The problem posed by this site is one of mixed chemistry. The target, a DUF4440 domain-containing protein from a Deltaproteobacteria bacterium, offers a greasy surface built from helix and strand side chains, many of them isoleucine or aromatic. Polar and charged groups, both acidic and basic, lie around and between them. A binder has to cover the greasy part without stranding its own polar groups, and has to place charge where the target's charge can answer it. The binder here was a nanobody, a single antibody domain that makes contact mainly through three loops, CDR1 to CDR3. Structures and outcomes alike were computed by a structure prediction model; no assay measured any binding.

The target sequence was: MHFRDKNLFVCVSAFAIIFSGCASNEPPDQQSELKTIIAKYNNAIVEAYKNQNFEYLTQVATEEELNKIGIIINSYRQSDQIMEAEIRKIDFREVKIDGDKAVVKTSEDWSYRWLNYKTGQEVEPPQDIHYELLYQVIKKDGKWLVDAVEEIKEGNKS

The starting nanobody was: QVQLQESGGGLVQPGGSLRLSCAASGRTSNDNYMSWFRQAPGKEREFVAVALSPDGGTFYADSVQGRFTVSRDDAKNTVYLQMNSLKPEDTAVYYCAIIIVPEPPVSRLYWGQGTQVTVSA

Structure prediction before any mutation:
């Protein structure tokens, strides 16, 4: 077993106290705040589709994202379909913050099925799917809101 | 990539009518929703109307219900907005938008450049 005494001290960590002039004030952890908003958005979107009500998203998404989801939900309602989803796993890959904008990349495992609204019966069996996603997040009135969610395609890195 | 081109905007008197068109090119025709939004000066962009595909259903913002009619011609990949009984508060830049849902919960929204509608005496 390799030794735990390899904290090579580059220890710099200790040293970092001095250098972390900018970090020594213990600034808010914006990465943690962004991960929290994305988790809340994902719970809200699952509830919005299940209950066919975009208002679940009002505290976590911009008006443009709300309008898009509302149109999609209305389409499902007119087709007598409900999407029921479960998020099995979310891994945060990258968080980039630039002022009041942020980009968060994730790797997510989902399961979803379609139910008939009128009968409550399963129309299509559960499907497992993996996503590589990019969240565009903006700060408005002191709150981070999800503005867009896009699929990352291989070879299409920003 | 989807490209959208609006036409039909202009100046009209209160009570008048206009018909907007928006042609889509690129990858279209799967599950998509062709829609209209508008933005008045100093306000956020707001939903106006959508035409659903493939079932052809429609729905409208409350402020335009009964006055505006959205329709689409899928052979031409074109959405229309017939605007009747126009009021000064309908003055805005009108944007065509298409929503493409390749796989829930993923969706994409594409915008046109906008066309000005001015309702004034």
């Amino acid at each position: 077993m390799h030794f735990r005494d390899k904290n090579l001290f580059v220890c710099v960590s200790a040293f970092a106290i001095i250098f972390s002039g900018c970090a020594s004030n213990e600034p808010p952890d914006q990465q943690s705040e962004l991960k929290t908003i994305i988790a809340k958005y994902n719970n809200a979107i699952v509830e919005a589709y299940k209950n066919q009500n975009f208002e679940y998203l009002t505290q976590v998404a911009t008006e443009e994202e709300l309008n898009k989801i509302g149109i999609i939900i209305n389409s499902y309602r007119q087709s007598d379909q409900i999407m029921e989803a479960e998020i099995r796993k979310i891994d945060f890959r990258e968080v980039k913050i630039d002022g009041d904008k942020a980009v968060v990349k994730t790797s997510e495992d989902w399961s979803y099925r379609w139910l008939n609204y009128k009968t409550g019966q399963e129309v299509e069996p559960p499907q497992d799917i993996h996503y590589e996603l990019l969240y565009q997040v903006i700060k408005k009135d002191g709150k981070w809101l999800v503005d867009a969610v896009e699929e990352i395609k291989e070879g299409n890195k920003s | 990539q989807v490209q959208l081109q609006e036409s039909g905007g202009g100046l009209v008197q209160p009570g008048g009518s206009l018909r907007l068109s928006c042609a889509a090119s690129g990858r279209t025709s799967n599950d998509n929703y062709m829609s209209w939004f508008r933005q008045a000066p100093g306000k956020e962009r707001e939903f106006v109307a959508v035409a659903l595909s493939p079932d052809g259903g429609t729905f409208y913002a409350d402020s335009v219900q009964g006055r505006f009619t959205v329709s689409r011609d899928d052979a031409k990949n074109t959405v229309y907005l017939q605007m009747n009984s126009l009021k000064p508060e309908d003055t805005a830049v009108y944007y065509c938008a298409i929503i493409i849902v390749p796989e829930p919960p993923v969706s994409r929204l594409y915008w046109g450049q906008g066309t000005q509608v001015t309702v004034s005496a």

Both chains are numbered sequentially from their first residue, not by an antibody scheme. In the starting model, Tyr33 of CDR1 packed on the target's Ile71, Ile72 and Ser75 and hydrogen-bonded to Ser75. The binder's Phe37, Phe47 and Val50 also met Ile71. In CDR3, Ile99 and Val101 continued this helical patch, Glu103, Pro104, Pro105 and Val106 lay along the target's strands, and Ser107 bonded to Lys68. This design was the first reference.

Round 1 made one change in CDR3, Pro104Ala, and gave a far poorer predicted binder. Pro104 had packed on the target's Met83, while its backbone hydrogen-bonded to Tyr131. With alanine the model settled on no dependable placement. Alanine's smaller side chain probably covered less of the greasy surface. The reference stayed as it was.

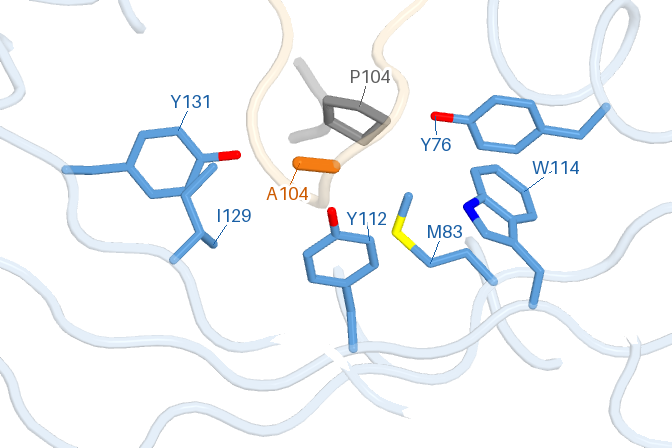
Pro104Ala, with the old side chain in gray, the new one in orange and target residues including Met83, Tyr112 and Tyr131 in blue. In every panel, a dashed line is a polar contact in that particular model; the text follows the consensus of the predictions, so the two can differ.

Round 2 combined Tyr33Val + Val101Leu + Glu103Val + Pro104Trp, and computed binding went down by a large margin. Tyr33 had held Ser75, Val101 had packed on Ile72, and Glu103 had hydrogen-bonded to Tyr112 and packed on Ile129. None of the four replacements had a reliable modelled position. Valine cannot make the side-chain hydrogen bonds of tyrosine or glutamate, which may have contributed, but the round could not separate the four. The reference was kept.

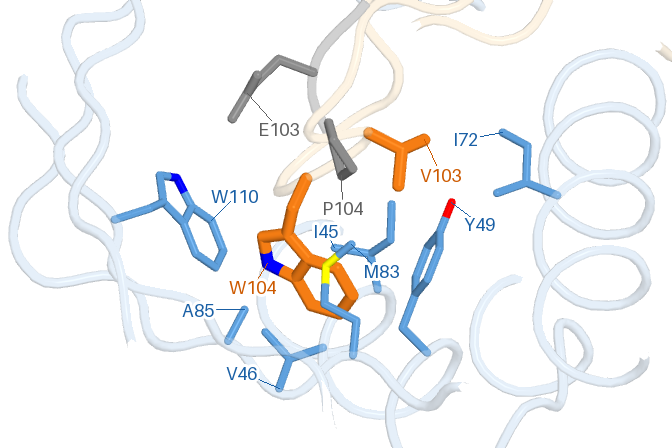
Pro104Trp and Glu103Val, shown with target residues including Tyr49, Met83 and Trp110.

In round 3 the changes were Tyr33Val + Thr58Val + Pro105Leu + Leu109Ala. The modelled interaction became much weaker. Pro105 had packed on the target's Trp110 and Tyr131, and Leu109 on Glu64, whereas Thr58 in CDR2 had hardly met Gln78. The new pose was too uncertain to show what replaced these contacts. The loss of tyrosine's hydroxyl and of leucine's bulk may both have mattered. The reference did not change.

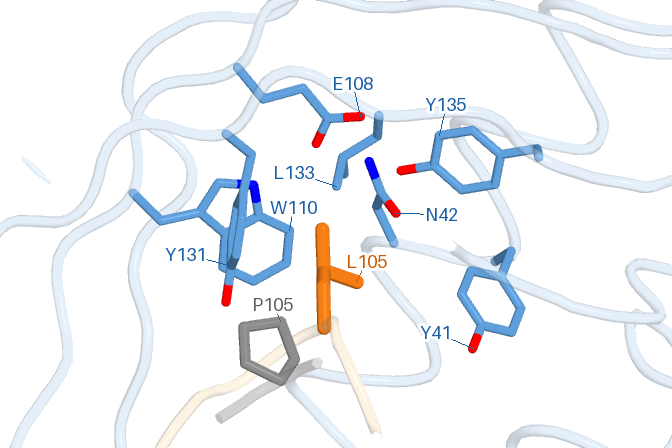
Pro105Leu, shown with target residues including Trp110, Tyr131 and Leu133.

Round 4 tested Tyr33Ile + Thr58Asp + Ser107Gly + Leu109Met, a poorer predicted binder than the reference. Here the pose could be read. Ile33 still packed on Ile71, Ile72 and Ser75 but lost the hydrogen bond to Ser75. Gly107 kept only the backbone hydrogen bond to Lys68, Met109 packed on Lys68 instead of Glu64, and Asp58 found no lasting partner. Leu52 gained Gln78, while Val50 lost Ile71. The lost polar contacts are a plausible cause, though no single change could be blamed. The reference stood.

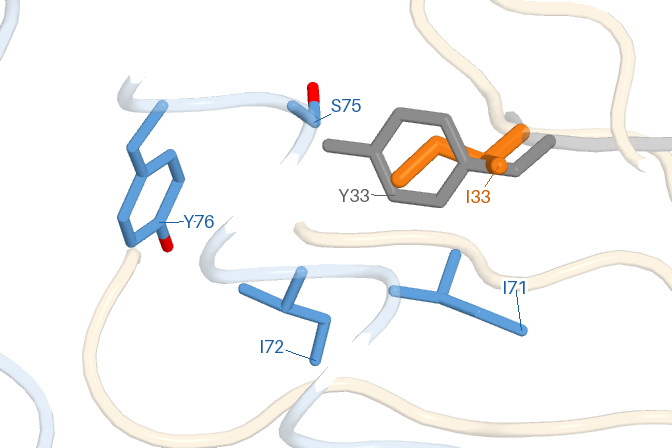
Tyr33Ile, shown with the target's Ile71, Ile72, Ser75 and Tyr76.

Round 5 made the single change Ile99Trp, and computed binding fell far below the reference. Ile99, in CDR3, had packed on Lys68, Ile71 and Ile72. Tryptophan is also greasy, but the model gave it no trustworthy placement. Its much greater bulk was probably hard to fit where isoleucine had sat. The reference was retained.

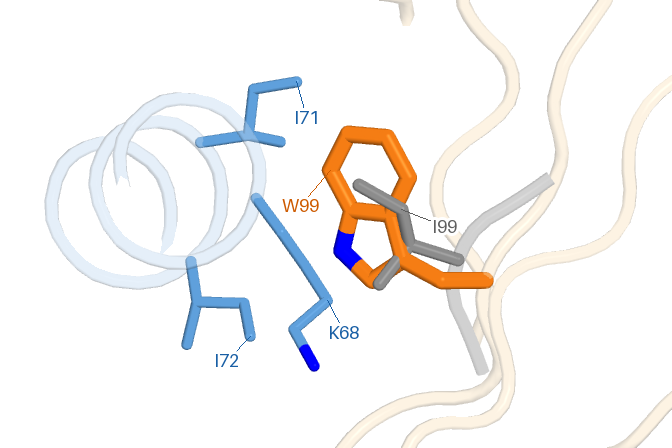
Ile99Trp, laid onto the earlier design's pose, with the target's Lys68, Ile71 and Ile72.

Round 6 tried Tyr33Ile alone. It was a far poorer predicted binder, this time without a pose that could be relied on. Isoleucine can supply greasy contact but not tyrosine's hydrogen bond to Ser75, which may be what was missed. Why the change did worse alone than within the round 4 combination is not explained by the contacts. The reference remained in place.

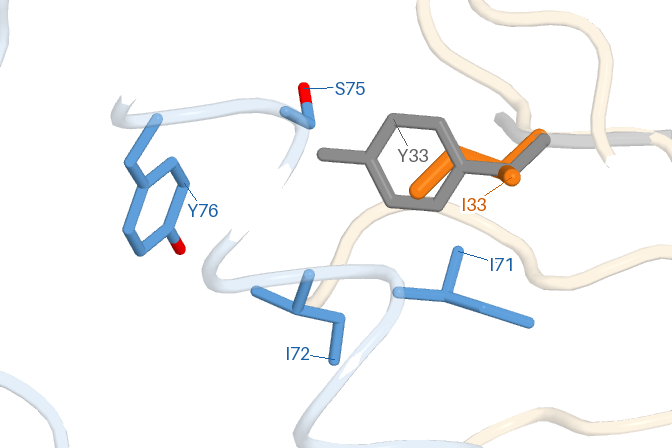
Tyr33Ile as a single change, laid onto the earlier design's pose, with the target's Ile71, Ile72, Ser75 and Tyr76.

Round 7 returned to position 99 with Ile99Thr, and the modelled interaction got weaker. Thr99 packed on Ile72 alone, and the whole pose shifted. Tyr33 gave up Ile71, Ile72 and its hydrogen bond to Ser75, meeting Tyr76 instead, while Phe59 gained Gln78 and Pro104 gained Tyr49. Threonine is smaller and more polar than isoleucine, so it probably anchored this greasy patch less well. The reference was unchanged.

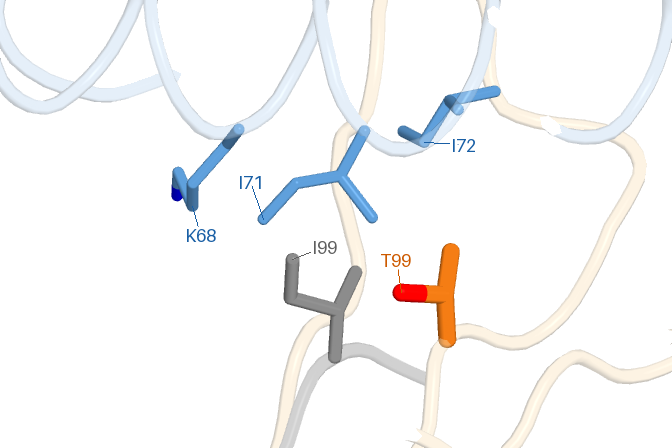
Ile99Thr, shown with the target's Lys68, Ile71 and Ile72.

Round 8 brought in charge at four places, Tyr33Asp + Leu52Arg + Thr58Asp + Pro104Asp, and the result was a much poorer predicted binder. Leu52, in CDR2, had packed on Ser75; Tyr33 and Pro104 had covered greasy target residues. No new contact could be assigned with confidence. Charged side chains are costly to bury against such a surface, a likely reason for the drop, though the four effects cannot be divided. The reference was not replaced.

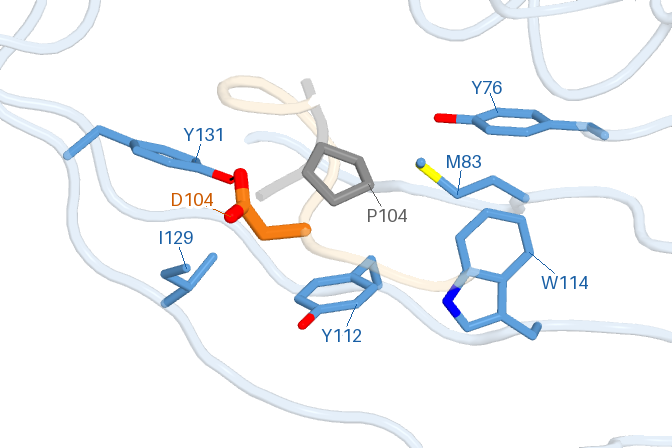
Pro104Asp, shown with target residues including Met83, Tyr112, Ile129 and Tyr131.

Round 9 changed only Thr58Leu, and computed binding went down. Thr58 had made little more than passing contact with Gln78, and Leu58 made no lasting contact at all, although neighbouring Phe59 now packed on Gln78. The extra greasy surface evidently found nothing to cover, but the contacts do not otherwise account for the loss. The reference stayed.

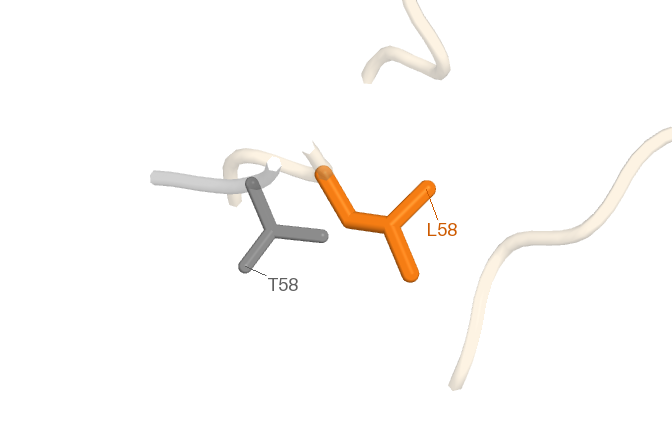
Thr58Leu, where no target residue lies close enough to be drawn.

In round 10 the single change was Leu109Val, a far poorer predicted binder. Leu109, near the end of CDR3, had packed on the target's Glu64, and the model could not place Val109 reliably. Valine is shorter than leucine and may not have reached as well. The reference was kept once more.

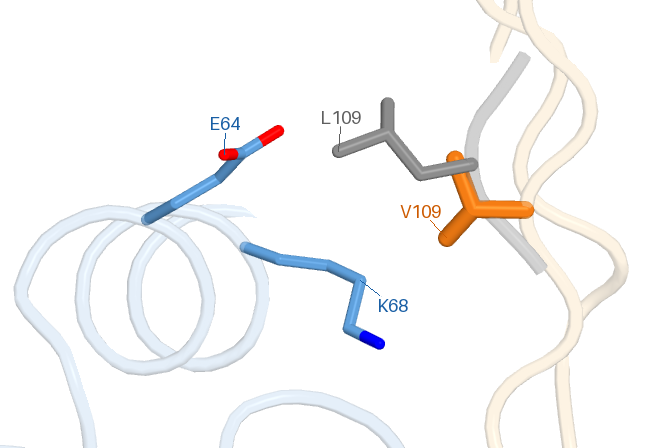
Leu109Val, shown with the target's Glu64 and Lys68.

Round 11 made the change Arg108Glu in CDR3, and the modelled interaction got stronger. Arg108 had hardly touched the target's Glu151. Glu108 packed on Glu150 and its side chain hydrogen-bonded to the backbone of Glu151, despite lying near that residue's like charge. Elsewhere Arg45 formed a salt bridge with Glu64 and Pro105 reached Tyr49, while Val101 lost Ile72 and both Leu109 and Trp111 lost contacts with Glu64. The new hydrogen bond may have outweighed the repulsion. This design became the reference.

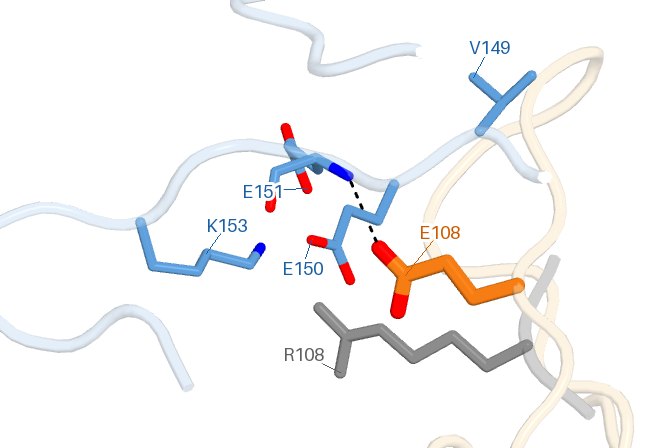
Arg108Glu, shown with the target's Val149, Glu150, Glu151 and Lys153.

Round 12 built on it with Val50Ile + Phe59His + Pro102His + Ser107Tyr, and computed binding dropped sharply. Val50 had packed on Ile71, Phe59 on Asn74, and Ser107 on Lys68, with hydrogen bonds from both its backbone and its side chain; Pro102 had only grazed Glu151. The model placed none of the new residues dependably. Tyrosine's bulk may have disturbed the small serine's site, but the combination leaves this open. The round 11 design stayed the reference.

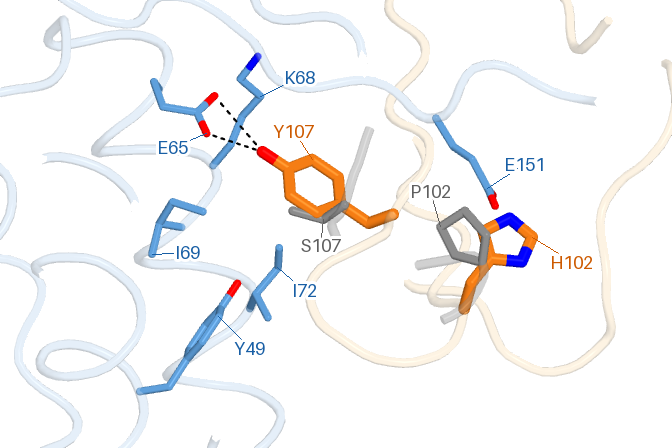
Ser107Tyr and Pro102His, shown with target residues including Glu65, Lys68, Ile72 and Glu151.

Round 13 made Glu108Asp, which keeps the charge but shortens the side chain, and the outcome was a far poorer predicted binder. Asp108 only brushed Val149 and Glu150, without the hydrogen bond to Glu151. The pose shifted too: Tyr33 lost Ile71 and Glu103 lost its hydrogen bond to Tyr112, while the backbone of Pro102 bonded to Tyr76 and Pro104 met Tyr49. Aspartate was probably too short to hold the glutamate's contacts. The reference held.

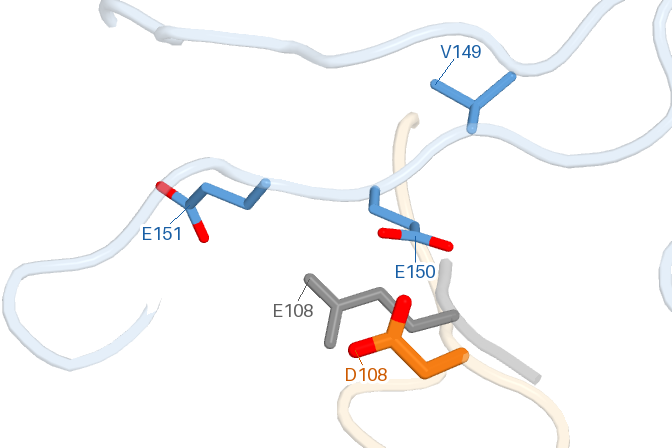
Glu108Asp, shown with the target's Val149, Glu150 and Glu151.

Round 14 tested Pro104Phe, and the modelled interaction became far weaker. In the reference, Pro104 packed on Tyr112 and Trp114. Phe104 kept the backbone hydrogen bond to Tyr131 and packed on Tyr49, Met83, Ala85 and Tyr112, a larger set. Yet Pro105 lost Tyr49 and Met83, and Glu103 lost its hydrogen bond to Tyr112. The large ring seems to have taken space its neighbour was using. The reference was left alone.

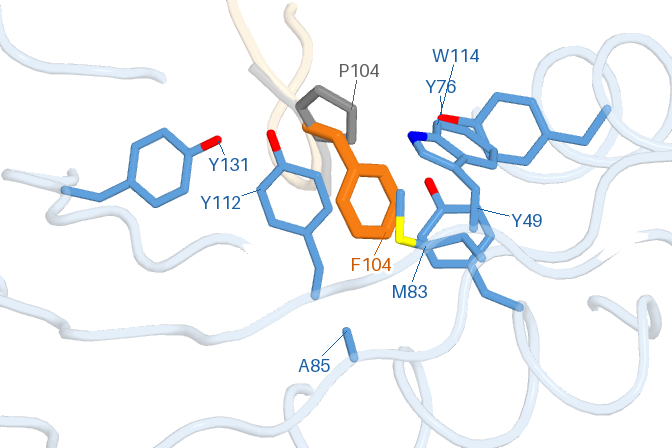
Pro104Phe, shown with target residues including Tyr49, Met83, Ala85 and Tyr112.

Round 15 moved the same kind of side chain one place along, with Pro105Phe, and gave a better predicted binder. Pro105 had packed on Tyr49, Met83, Trp110 and Tyr131; Phe105 packed on Ile45, Tyr49, Met83, Ala85 and Trp110. Val101 regained Ile72 and Pro104 reached Ile129. There were costs: Arg45 lost its salt bridge with Glu64, and Glu103 lost its hydrogen bonds to Tyr112 and Tyr131 and now sat near the like charge of Glu151. A large aromatic side chain probably suited this greasy, partly aromatic pocket. The design became the new reference.

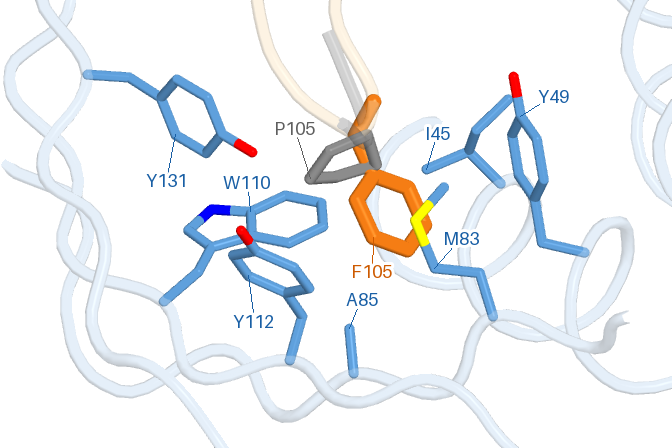
Pro105Phe, shown with target residues including Ile45, Tyr49, Met83, Ala85 and Trp110.

Round 16 made the change Ser107Lys, and computed binding went down by a wide margin. Lys107 formed a salt bridge with Glu65 and packed on Lys68, Ile69 and Ile72, but both of serine's hydrogen bonds to Lys68 were gone. Ile99 also lost Ile72, and Trp111 lost Glu64. Placing a positive charge beside the target's own lysine was probably unfavourable. The round 15 design remained the reference.

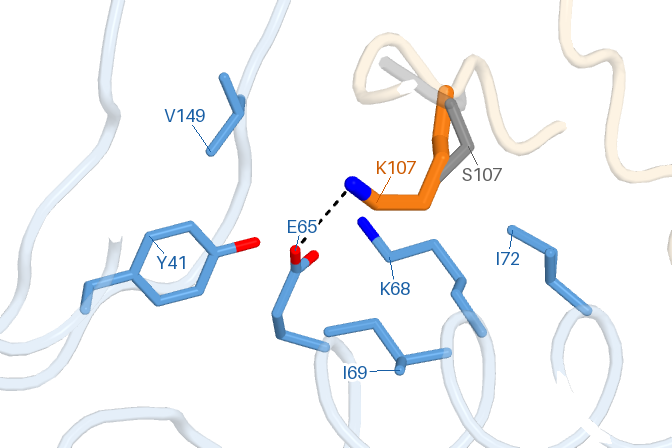
Ser107Lys, shown with target residues including Glu65, Lys68, Ile69 and Ile72.

Round 17 combined Leu52Tyr + Thr58Ala + Glu103Arg + Leu109Met, and was a better predicted binder than the reference. Arg103 formed a salt bridge with Glu151, hydrogen-bonded through its side chain to the backbone of His130, and packed on Ile129, Tyr131 and Glu151. Tyr52 packed on Gln78 as well as Ser75. Met109 kept Lys68 but lost Glu64, and Ala58 made no lasting contact. Replacing a like charge with an opposite one beside Glu151 is a likely benefit, but the four changes were never tested apart. This design became the reference.

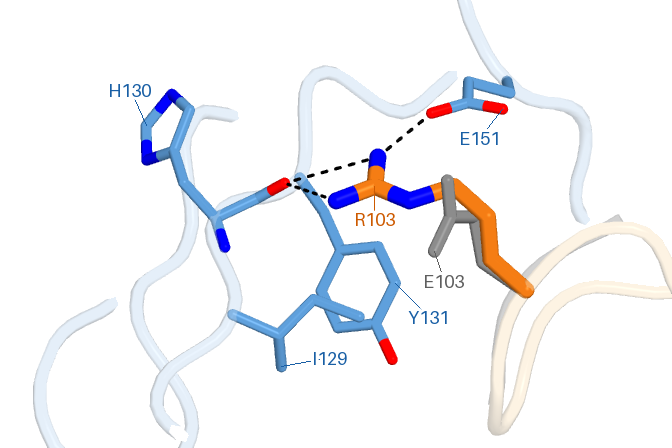
Glu103Arg, shown with the target's Ile129, His130, Tyr131 and Glu151.

The round 17 design was the best overall, a far better predicted binder than the starting nanobody, with a confidently modelled interface. Its sequence was: QVQLQESGGGLVQPGGSLRLSCAASGRTSNDNYMSWFRQAPGKEREFVAVAYSPDGGAFYADSVQGRFTVSRDDAKNTVYLQMNSLKPEDTAVYYCAIIIVPRPFVSEMYWGQGTQVTVSA

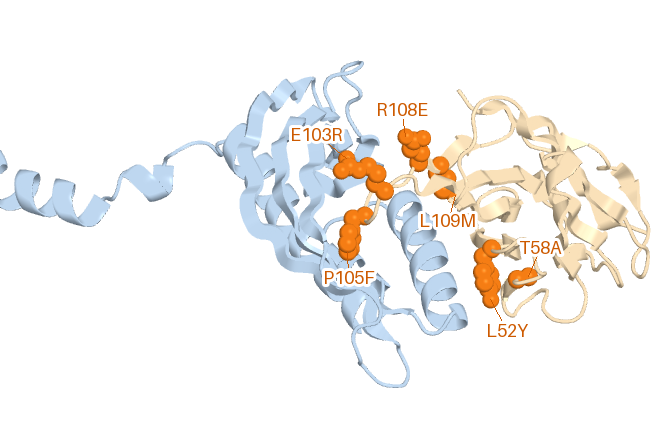
The whole final complex, with the target in pale blue, the binder in pale orange and the side chains that differ from the start as orange spheres.

Taken together, the predictions favor a binder that covers the target's helical isoleucines while keeping a few polar contacts. Tyr33 met Ile71, Ile72 and Ser75, and no replacement tried there, alone or in combination, did better. Position 99 wanted a mid-sized greasy side chain: threonine and tryptophan both lost ground. Along the strands, position 105 favored phenylalanine over proline, while position 104 favored compact proline over alanine and phenylalanine, each tested alone.

Near Lys68, the predictions favor keeping Ser107, since lysine alone did much worse and glycine and tyrosine appeared only in losing combinations. At position 108 they favor glutamate over arginine and aspartate, although Glu108 no longer stood out among the final contacts, so its role is uncertain. Arginine at position 103, facing Glu151, and tyrosine at position 52 look promising but rest on a single combined round. So does methionine at position 109, which also appeared in a losing combination; valine there did badly alone. Position 58 offered little to hold, and leucine there did not help. What the predictions advise against is charge set against the greasy patch or beside a like charge without a compensating contact, and bulk that crowds out a neighbour's contacts.